# Binding a helix and strand of a microsporidian RNA polymerase

The only histidine in the target, a DNA-directed RNA polymerase chain from Microsporidia, sat on a helix near a tyrosine and two valines. Beside this helix ran a strand that offered both hydrophobic side chains and backbone hydrogen bonds to an 80-residue minibinder.

Target sequence: MDSGDASSIDESSDNNVEVIEKMVAEVKVENAERRTLPRMTKYEKAHVLGVRASQLSAGAPPFVDIGNESNPLKIAGLELNEKKIPFIIRRRLPDGSFEDWAIDELLVPGVDFQ

Starting binder: DDDDDDAVMIFRLPLPLPGYDDGRELIIIMPVSIKTFKADKKIIEALADLLGDDKALEKVEKKLEKIEKRFEKKRKKKKQ

Co-folded model of the target and the binder:
């Protein structure tokens, strides 16, 4: 028996959801120095669109004019074209540090480049 | 302290990359407002479903309940 003994409890919060009860804890911070390319990868794009489409399906109001569009994934695409999706991509670097990129700071494949 | 007592929920969703496990995350900052709590709750619950983890969903529901109680307390104070 057993293996989990020596693992101390990791004091850092290890859940996927945090709550901040005061408005003072709003939008953060850029990294002091960025080393990754300012290009959204196709994989990052796909995940952003998928998550945003889920929000739209749950009734989130679109941030852009959607005309006749009713498909949440296509609506998310319109929002990404205008960079109006208020998400942050955290890129964890090999040395253990991370970079936080807002969507409007990134060049989007299929929009800004091929 | 009489202002909005809004809350912010932060979701960190893993972004799997083919061939690499580099720990990238999508961070979603989800404001929760006293004025639009019902709509915010529905959106937050949809996000929690994306986590695919019953424990994470339960934590989200408990946190939403705490926020709701604080908002009800705040509304009571504002009636004064």
């Amino acid at each position: 028996m057993d293996s989990g003994d020596a693992s101390s409890i990791d004091e850092s919060s290890d859940n996927n959801v945090e709550v901040i009860e005061k408005m003072v804890a709003e939008v953060k911070v850029e990294n002091a120095e960025r080393r990754t390319l300012p290009r959204m990868t196709k994989y990052e794009k796909a995940h952003v669109l998928g998550v945003r489409a889920s929000q739209l399906s749950a009734g989130a109001p679109p941030f852009v004019d959607i005309g006749n569009e009713s498909n949440p994934l296509k609506i998310a695409g319109l929002e990404l074209n205008e960079k109006k999706i208020p998400f942050i991509i955290r890129r964890r670097l090999p040395d253990g540090s991370f970079e936080d990129w807002a969507i409007d700071e990134l060049l989007v494949p299929g929009v800004d480049f091929q | 302290d009489d202002d909005d007592d809004d809350a912010v929920m932060i979701f960190r969703l893993p972004l799997p990359l083919p061939g690499y496990d580099d720990g990238r995350e999508l961070i979603i900052i989800m404001p929760v407002s006293i004025k639009t709590f019902k709509a915010d709750k529905k959106i937050i619950e949809a996000l929690a479903d994306l986590l695919g983890d019953d424990k994470a969903l339960e934590k989200v529901e408990k946190k939403l309940e705490k926020i709701e109680k604080r908002f009800e307390k705040k509304r009571k104070k504002k009636k004064q």

Every structure and binding outcome described here was computed rather than measured.

At the start, the binder's first strand paired with the target's N-terminal segment at Asn16, Glu18 and Ile20. Its second strand paired with target Ile88 and Arg90, placing binder Leu26 against target Val48, Val51 and Phe87. The loop between these strands reached target Tyr43 and His47, and the binder's first helix lay against target Val51, Ser54 and Gln55. Each step below made substitutions in the running best binder.

## The paired strands and their neighbours

In step 1, Asp6Val + Arg12Pro + Glu25Met was predicted to be highly detrimental to binding relative to the starting design. Binder Arg12 had formed a salt bridge with target Glu18 and hydrogen bonds to the backbone of Asn15 and Asn16. Binder Glu25 had paired with target Arg90, while Asp6 only grazed the target. The variant had no reliable pose. Proline lacks the amide hydrogen used in strand pairing, a plausible but unisolated cause.

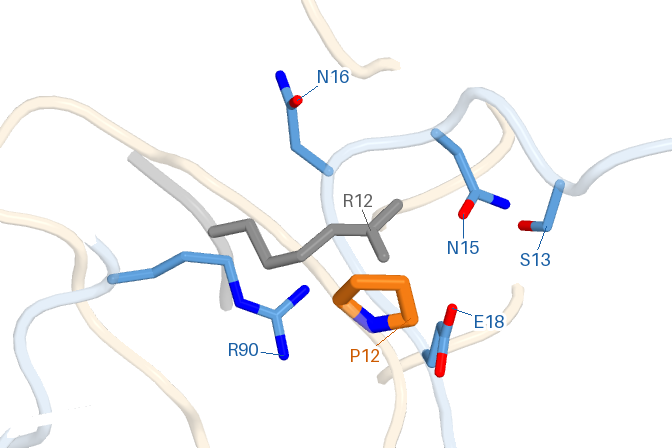
Arg12Pro is overlaid on the earlier pose near target Asn15, Asn16 and Glu18, with the old side chain gray, the new one orange and target residues blue. Each close-up shows one of several predicted models, with close polar atoms joined by dashes; some don't hold up in repeat predictions, and the text doesn't count them.

In step 2, modelled binding after Leu17Val + Leu26Val + Leu47Ile moved sharply downward. Binder Leu17 had rested on target Tyr43, Leu26 on the hydrophobic patch around target Val51, and Leu47 on target Gln55. All three replacements branch close to the backbone and may have fitted these surfaces poorly, but no dependable complex emerged to confirm this.

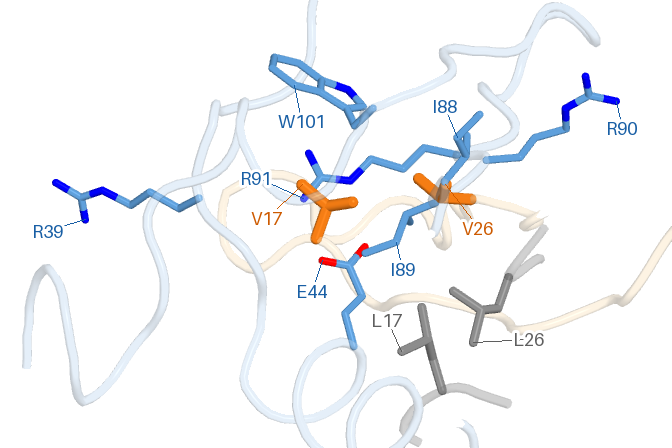
Leu26Val and Leu17Val are overlaid on the earlier pose, with target Glu44, Ile88 and Ile89.

In step 3, Phe11Ser + Arg12Asn greatly reduced predicted binding. Binder Phe11 had covered target Val17, which a small polar serine would do poorly, and asparagine could not reproduce the salt bridge from Arg12 to target Glu18. Either loss might explain why the variant could not be placed with confidence.

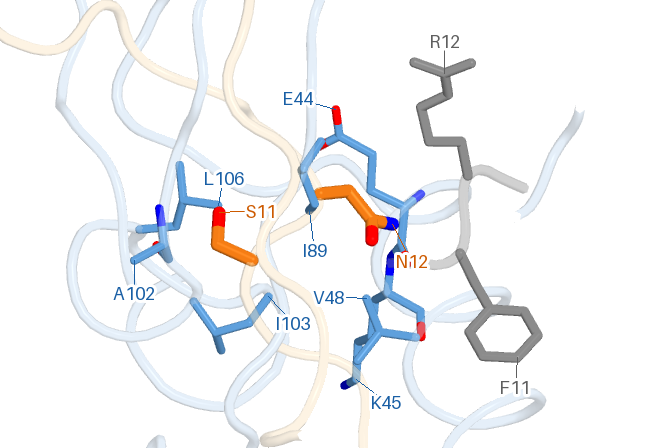
Arg12Asn and Phe11Ser are superimposed on the earlier pose, with target Glu44, Val48 and Ile89.

The step 4 variant, Arg12Ser + Arg24Gln + Leu47Tyr, was computed to be strongly affinity-lowering. It removed the arginines that bridged to target Glu18 and Glu44 and put a bulky ring where leucine had met target Gln55. Its pose was uncertain, and the effects of charge and size could not be separated.

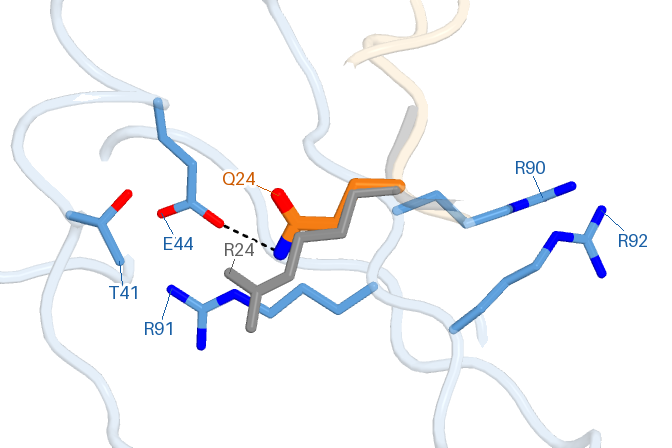
Arg24Gln is shown with target Thr41, Glu44 and Arg91.

In step 5, Arg12Pro + Met30Ala lowered expected binding severely. Binder Met30 had made no lasting target contact, so disrupted pairing between position 12 and target Asn16 was the simpler explanation for the lack of a credible pose. Methionine might, however, have supported the binder's own fold.

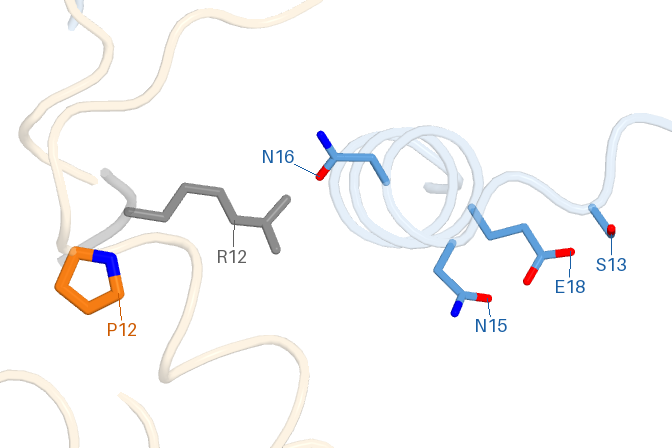
Arg12Pro is shown beside target Asn15, Asn16 and Glu18.

## The binder's helices and the rim of the site

In step 6, Asp5Glu + Lys63Gly was predicted to be about neutral for binding. Binder position 5 had no stable target contact with either side chain. Lys63 had leaned on target Val19, which glycine scarcely reached. Elsewhere, binder Met9 gained target Val17 and binder Lys59 bonded to the backbone of target Asp14, while binder Pro18 left target Tyr43. These exchanges may have balanced, and the starting design remained the running best.

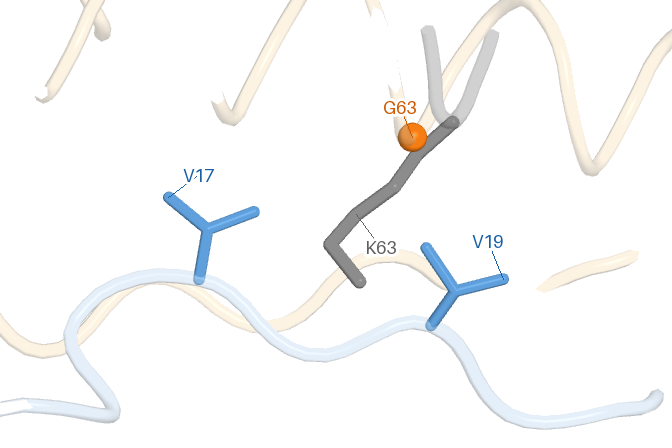
Lys63Gly is shown with target Val17 and Val19.

In step 7, modelled binding after Arg24Phe + Arg70Lys moved neither clearly up nor down. Binder Arg24 had bridged to target Glu44 while lying near the like charge of target Arg91. Phenylalanine instead lay against target Glu44, His47 and Ile89. Lys70 lost the arginine's salt bridge to target Glu21. New nonpolar contact may have offset the lost charge pairs, and neither substitution was kept.

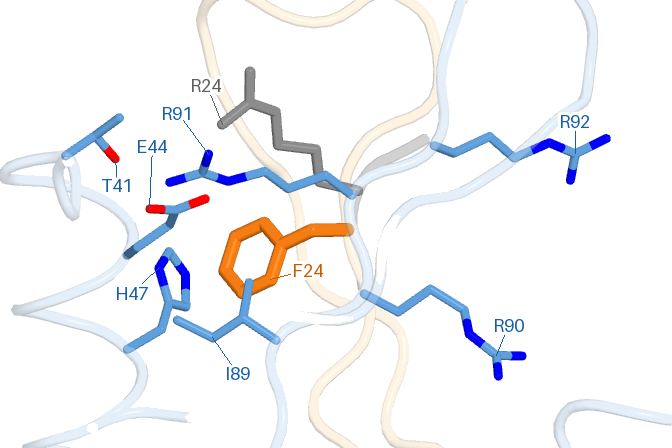
Arg24Phe is shown among target Glu44, His47, Ile89 and Arg91.

In step 8, Ala7Met + Leu17Phe + Leu47Lys cut predicted binding drastically. Binder Ala7 had only brushed target Val19 through Glu21, while the leucines had met target Tyr43 and Gln55. Added bulk or a charge at a packed position could have been responsible, but there was no trustworthy pose to inspect.

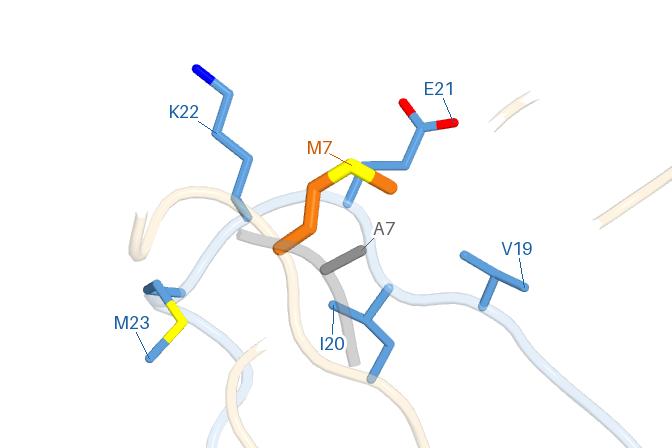
Ala7Met is overlaid on the earlier pose beside target Val19, Ile20 and Glu21.

## The strand ends and the connecting loop

The step 9 variant, Met9Leu + Ile29Pro, was computed to be affinity-enhancing and became the running best. Binder Met9 had touched target Val19, whereas Leu9 had no steady partner. Position 29 traded a faint contact with target Ile88 for one with target Pro86.

The whole binder shifted. Its Glu25 gained a salt bridge to target Arg92, and its Ile43 reached target Gly59, while hydrogen bonds to target Asn15 and Ile20 and the salt bridge to Glu21 disappeared. The benefit may have come from this repositioning, since the new side chains' own contacts did not explain it.

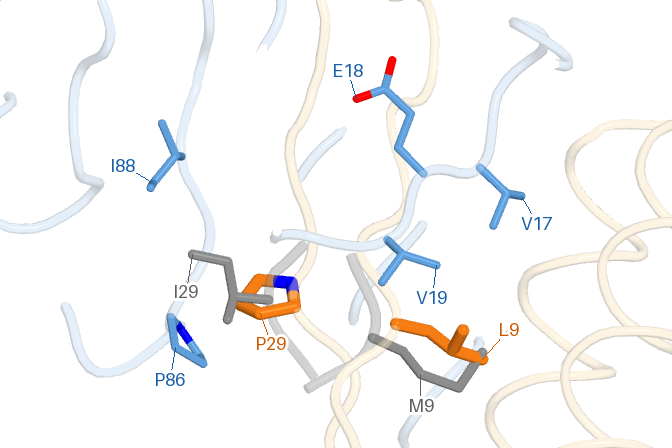
Met9Leu and Ile29Pro are shown with target Val19, Pro86 and Ile88.

In step 10, Leu13Ile + Leu15Pro + Ile28Val raised expected binding, and all three were carried forward. Binder positions 13 and 28 kept their respective partners, target Val51 and Phe87, while Pro15 largely withdrew from target His47.

The pose shifted again. Target His47 now formed a hydrogen bond with the backbone of binder Pro14 and met binder Leu26. Binder Tyr20 replaced Leu17 against target Tyr43, and the salt bridge to target Arg92 was lost. Consecutive prolines at positions 14 to 16 may have stiffened the loop in a suitable shape, although no substitution was tested alone.

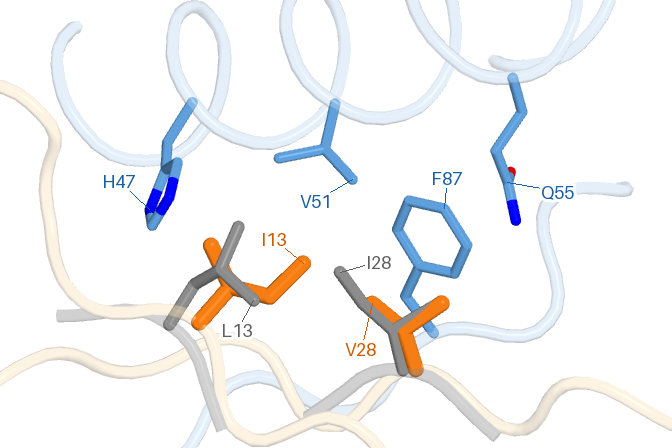
Ile28Val and Leu13Ile are shown with target His47, Val51, Gln55 and Phe87.

## Along the target's arginine-rich strand

In step 11, Arg12Pro + Glu25Arg was predicted to be highly detrimental relative to the new running best. By now binder Arg12 had no salt bridge and merely lay near target Arg90 and Arg92, so its contacts did not explain the loss. Proline may have distorted the strand, or the target's arginines may have repelled Arg25. No convincing pose was found.

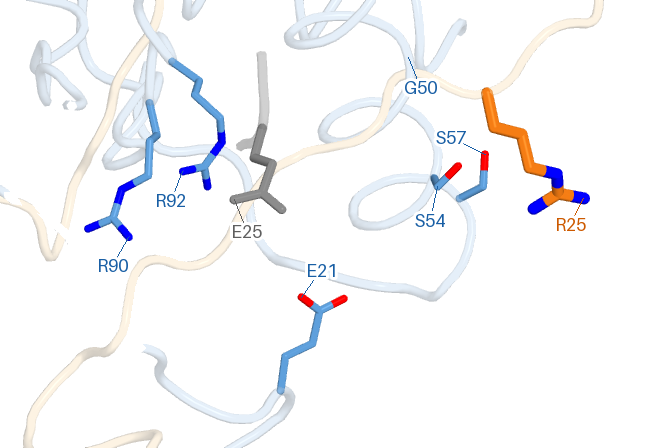
Glu25Arg is overlaid on the earlier pose, with target Arg90 and Arg92.

In step 12, modelled binding after Val8Thr + Gly23Asp fell steeply. Binder Val8 had only skimmed target Glu18, but Gly23 had shared a backbone hydrogen bond with target Arg92. Glycine permits backbone angles that other residues resist, and this bond may have needed them. The variant's placement was unresolved.

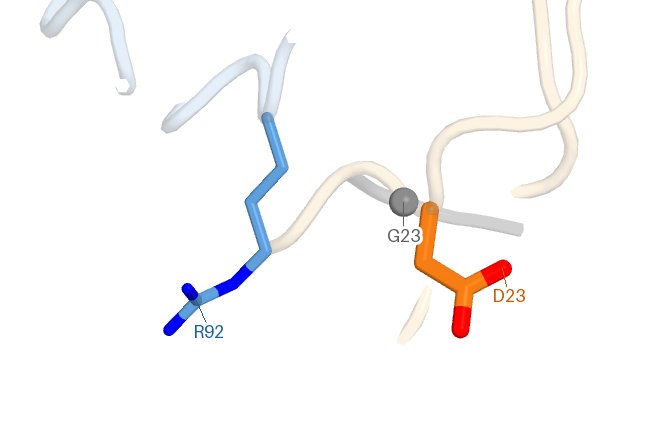
Gly23Asp is shown beside target Arg92.

In step 13, Pro16Lys + Arg24Phe + Glu25Arg greatly reduced predicted binding. In a shifted pose, binder position 16 moved from target His47 to Tyr43, and binder Leu26 lost target Ile89. Phe24 exchanged the salt bridge for packing on target Tyr43, Glu44, His47 and Ile89. Arg25 kept the backbone bond to target Arg90 and lay against that residue and Phe98.

Since Arg24Phe had been tolerated in step 7, albeit in an earlier design, a loosened loop or the added positive charges at 16 and 25 seemed the likelier causes.

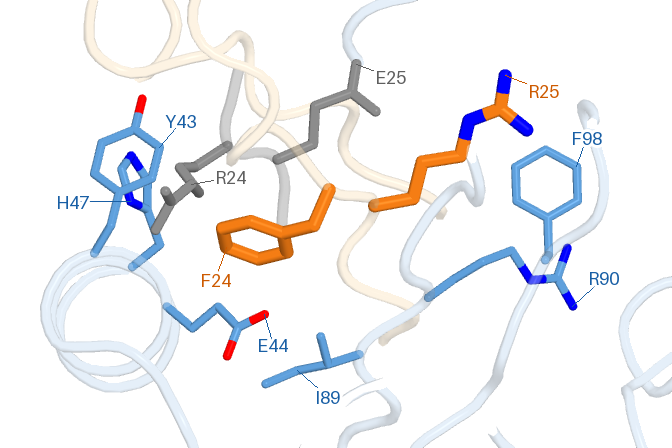
Arg24Phe and Glu25Arg are shown near target Glu44, His47, Arg90 and Phe98, with the old binder laid onto the new pose.

The step 14 variant, Gly23Trp + Glu25Lys + Lys42Met, was computed to be strongly affinity-lowering. Binder Gly23 and Glu25 had paired with target Arg92 and Arg90, whereas Lys42 hardly reached target Ala58. No reliable pose remained, perhaps because the glycine was lost or because lysine faced a positive surface.

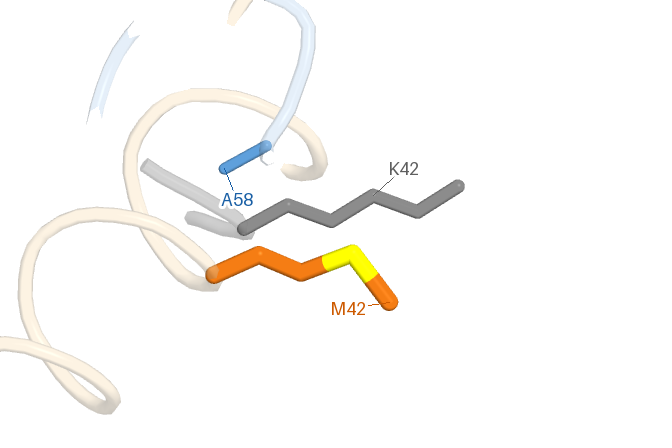
Lys42Met is superimposed on the earlier pose near target Ala58.

## Across the binder's sheet and first helix

In step 15, Val8Thr + Arg12Pro lowered expected binding severely. Binder Val8 had made only glancing contact with target Glu18, and Arg12 had sat near the target's arginines. Those contacts could not account for the absence of a credible pose, which suggested damage to the binder's own sheet.

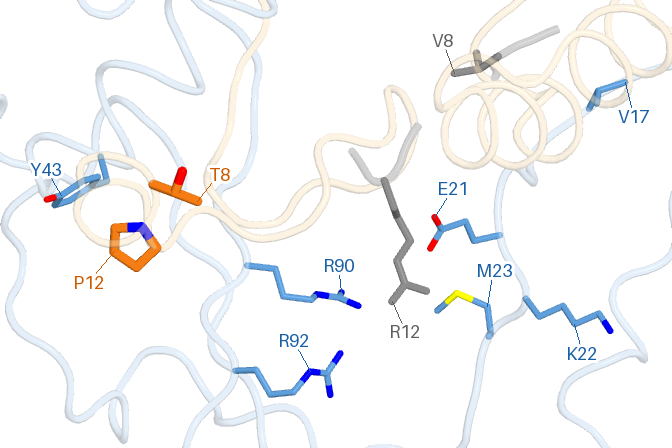
Arg12Pro and Val8Thr are overlaid on the earlier pose, with target Val17, Arg90 and Arg92.

In step 16, Arg12Pro + Arg24Phe was predicted to be very harmful to binding. Removing two arginines might have eased repulsion from target Arg90 through Arg92, but it also removed the partner of target Glu44, and the variant could not be placed reliably. The earlier tolerance of Phe24 pointed tentatively to the proline.

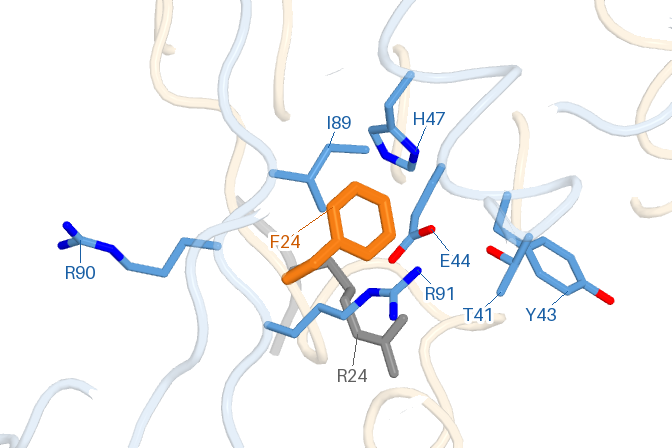
Arg24Phe is shown with target Tyr43, Glu44, His47 and Ile89.

In step 17, modelled binding after Phe11Ala + Ala46Lys + Leu47Met moved far downward. Binder Phe11 no longer had a steady target contact, though it may have braced the fold. Ala46 had lightly touched target Ser54 and Ala58, where lysine might not fit, and Leu47 had rested on target Gln55. An uncertain pose left the cause open.

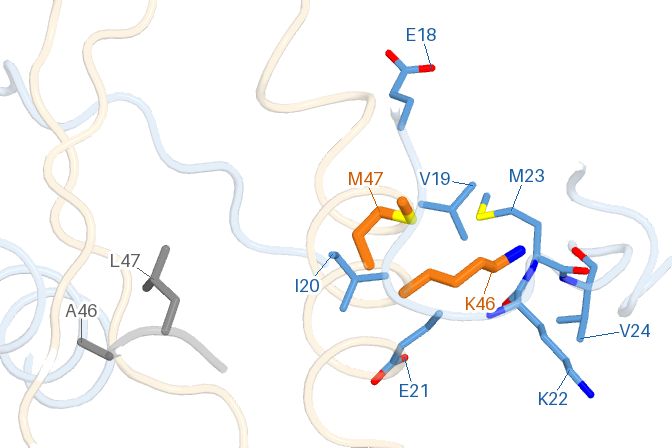
Leu47Met and Ala46Lys are overlaid on the earlier pose, with target Glu18 through Val24.

In step 18, Arg12Ala + Ile27Glu sharply reduced predicted binding. Binder Ile27 had paired with the backbone of target Ile88 and lain across Ile88 and Arg90. Glutamate is less suited to strands and to nonpolar packing, which may have outweighed any attraction to arginine. Losing Arg12 could also have contributed, and no dependable pose emerged.

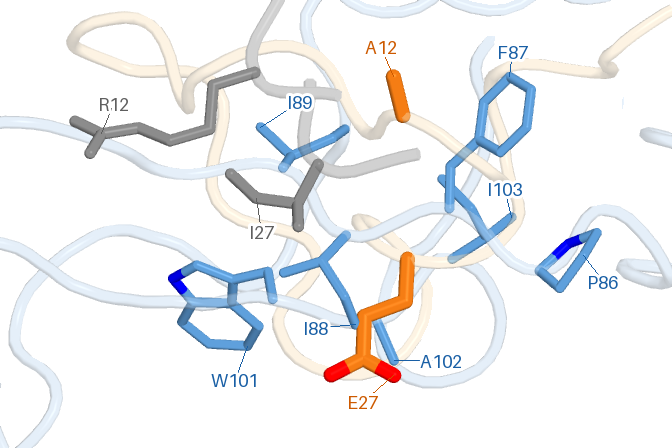
Arg12Ala and Ile27Glu are overlaid on the earlier pose, with target Phe87, Ile88 and Ile89.

## The interface as a whole

The best design came from step 10 and carried Met9Leu + Leu13Ile + Leu15Pro + Ile28Val + Ile29Pro. Its predicted binding was far better than that of the start, and its interface was modelled with confidence.

Final binder: DDDDDDAVLIFRIPPPLPGYDDGRELIVPMPVSIKTFKADKKIIEALADLLGDDKALEKVEKKLEKIEKRFEKKRKKKKQ

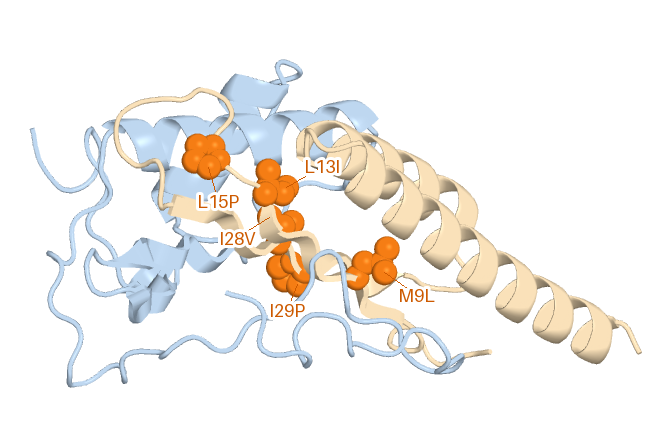
The final complex is shown with the target pale blue, the binder pale orange and side chains that differ from the start as orange spheres.

The predictions favored a binder whose Gly23, Glu25 and Ile27 paired through the backbone with target Arg92, Arg90 and Ile88. Aliphatic side chains at binder positions 13, 26 and 28 covered the patch around target Val51 and Phe87, and binder Ile43, Leu47 and Leu50 extended this packing along the target helix. A proline-rich loop met target His47, with binder Tyr20 against target Tyr43. Binder Arg24 supplied a salt bridge to target Glu44, although phenylalanine was tolerated there in one setting.

The predictions disfavored every variant that replaced binder Arg12, Gly23, Glu25 or Leu47, shortened Leu26 or put a charge at position 27. Because these substitutions always came with others, their individual costs remained inferences. The favored course was to keep the central contacts hydrophobic, retain glycine at 23, and avoid both proline at 12 and a positive charge at 25.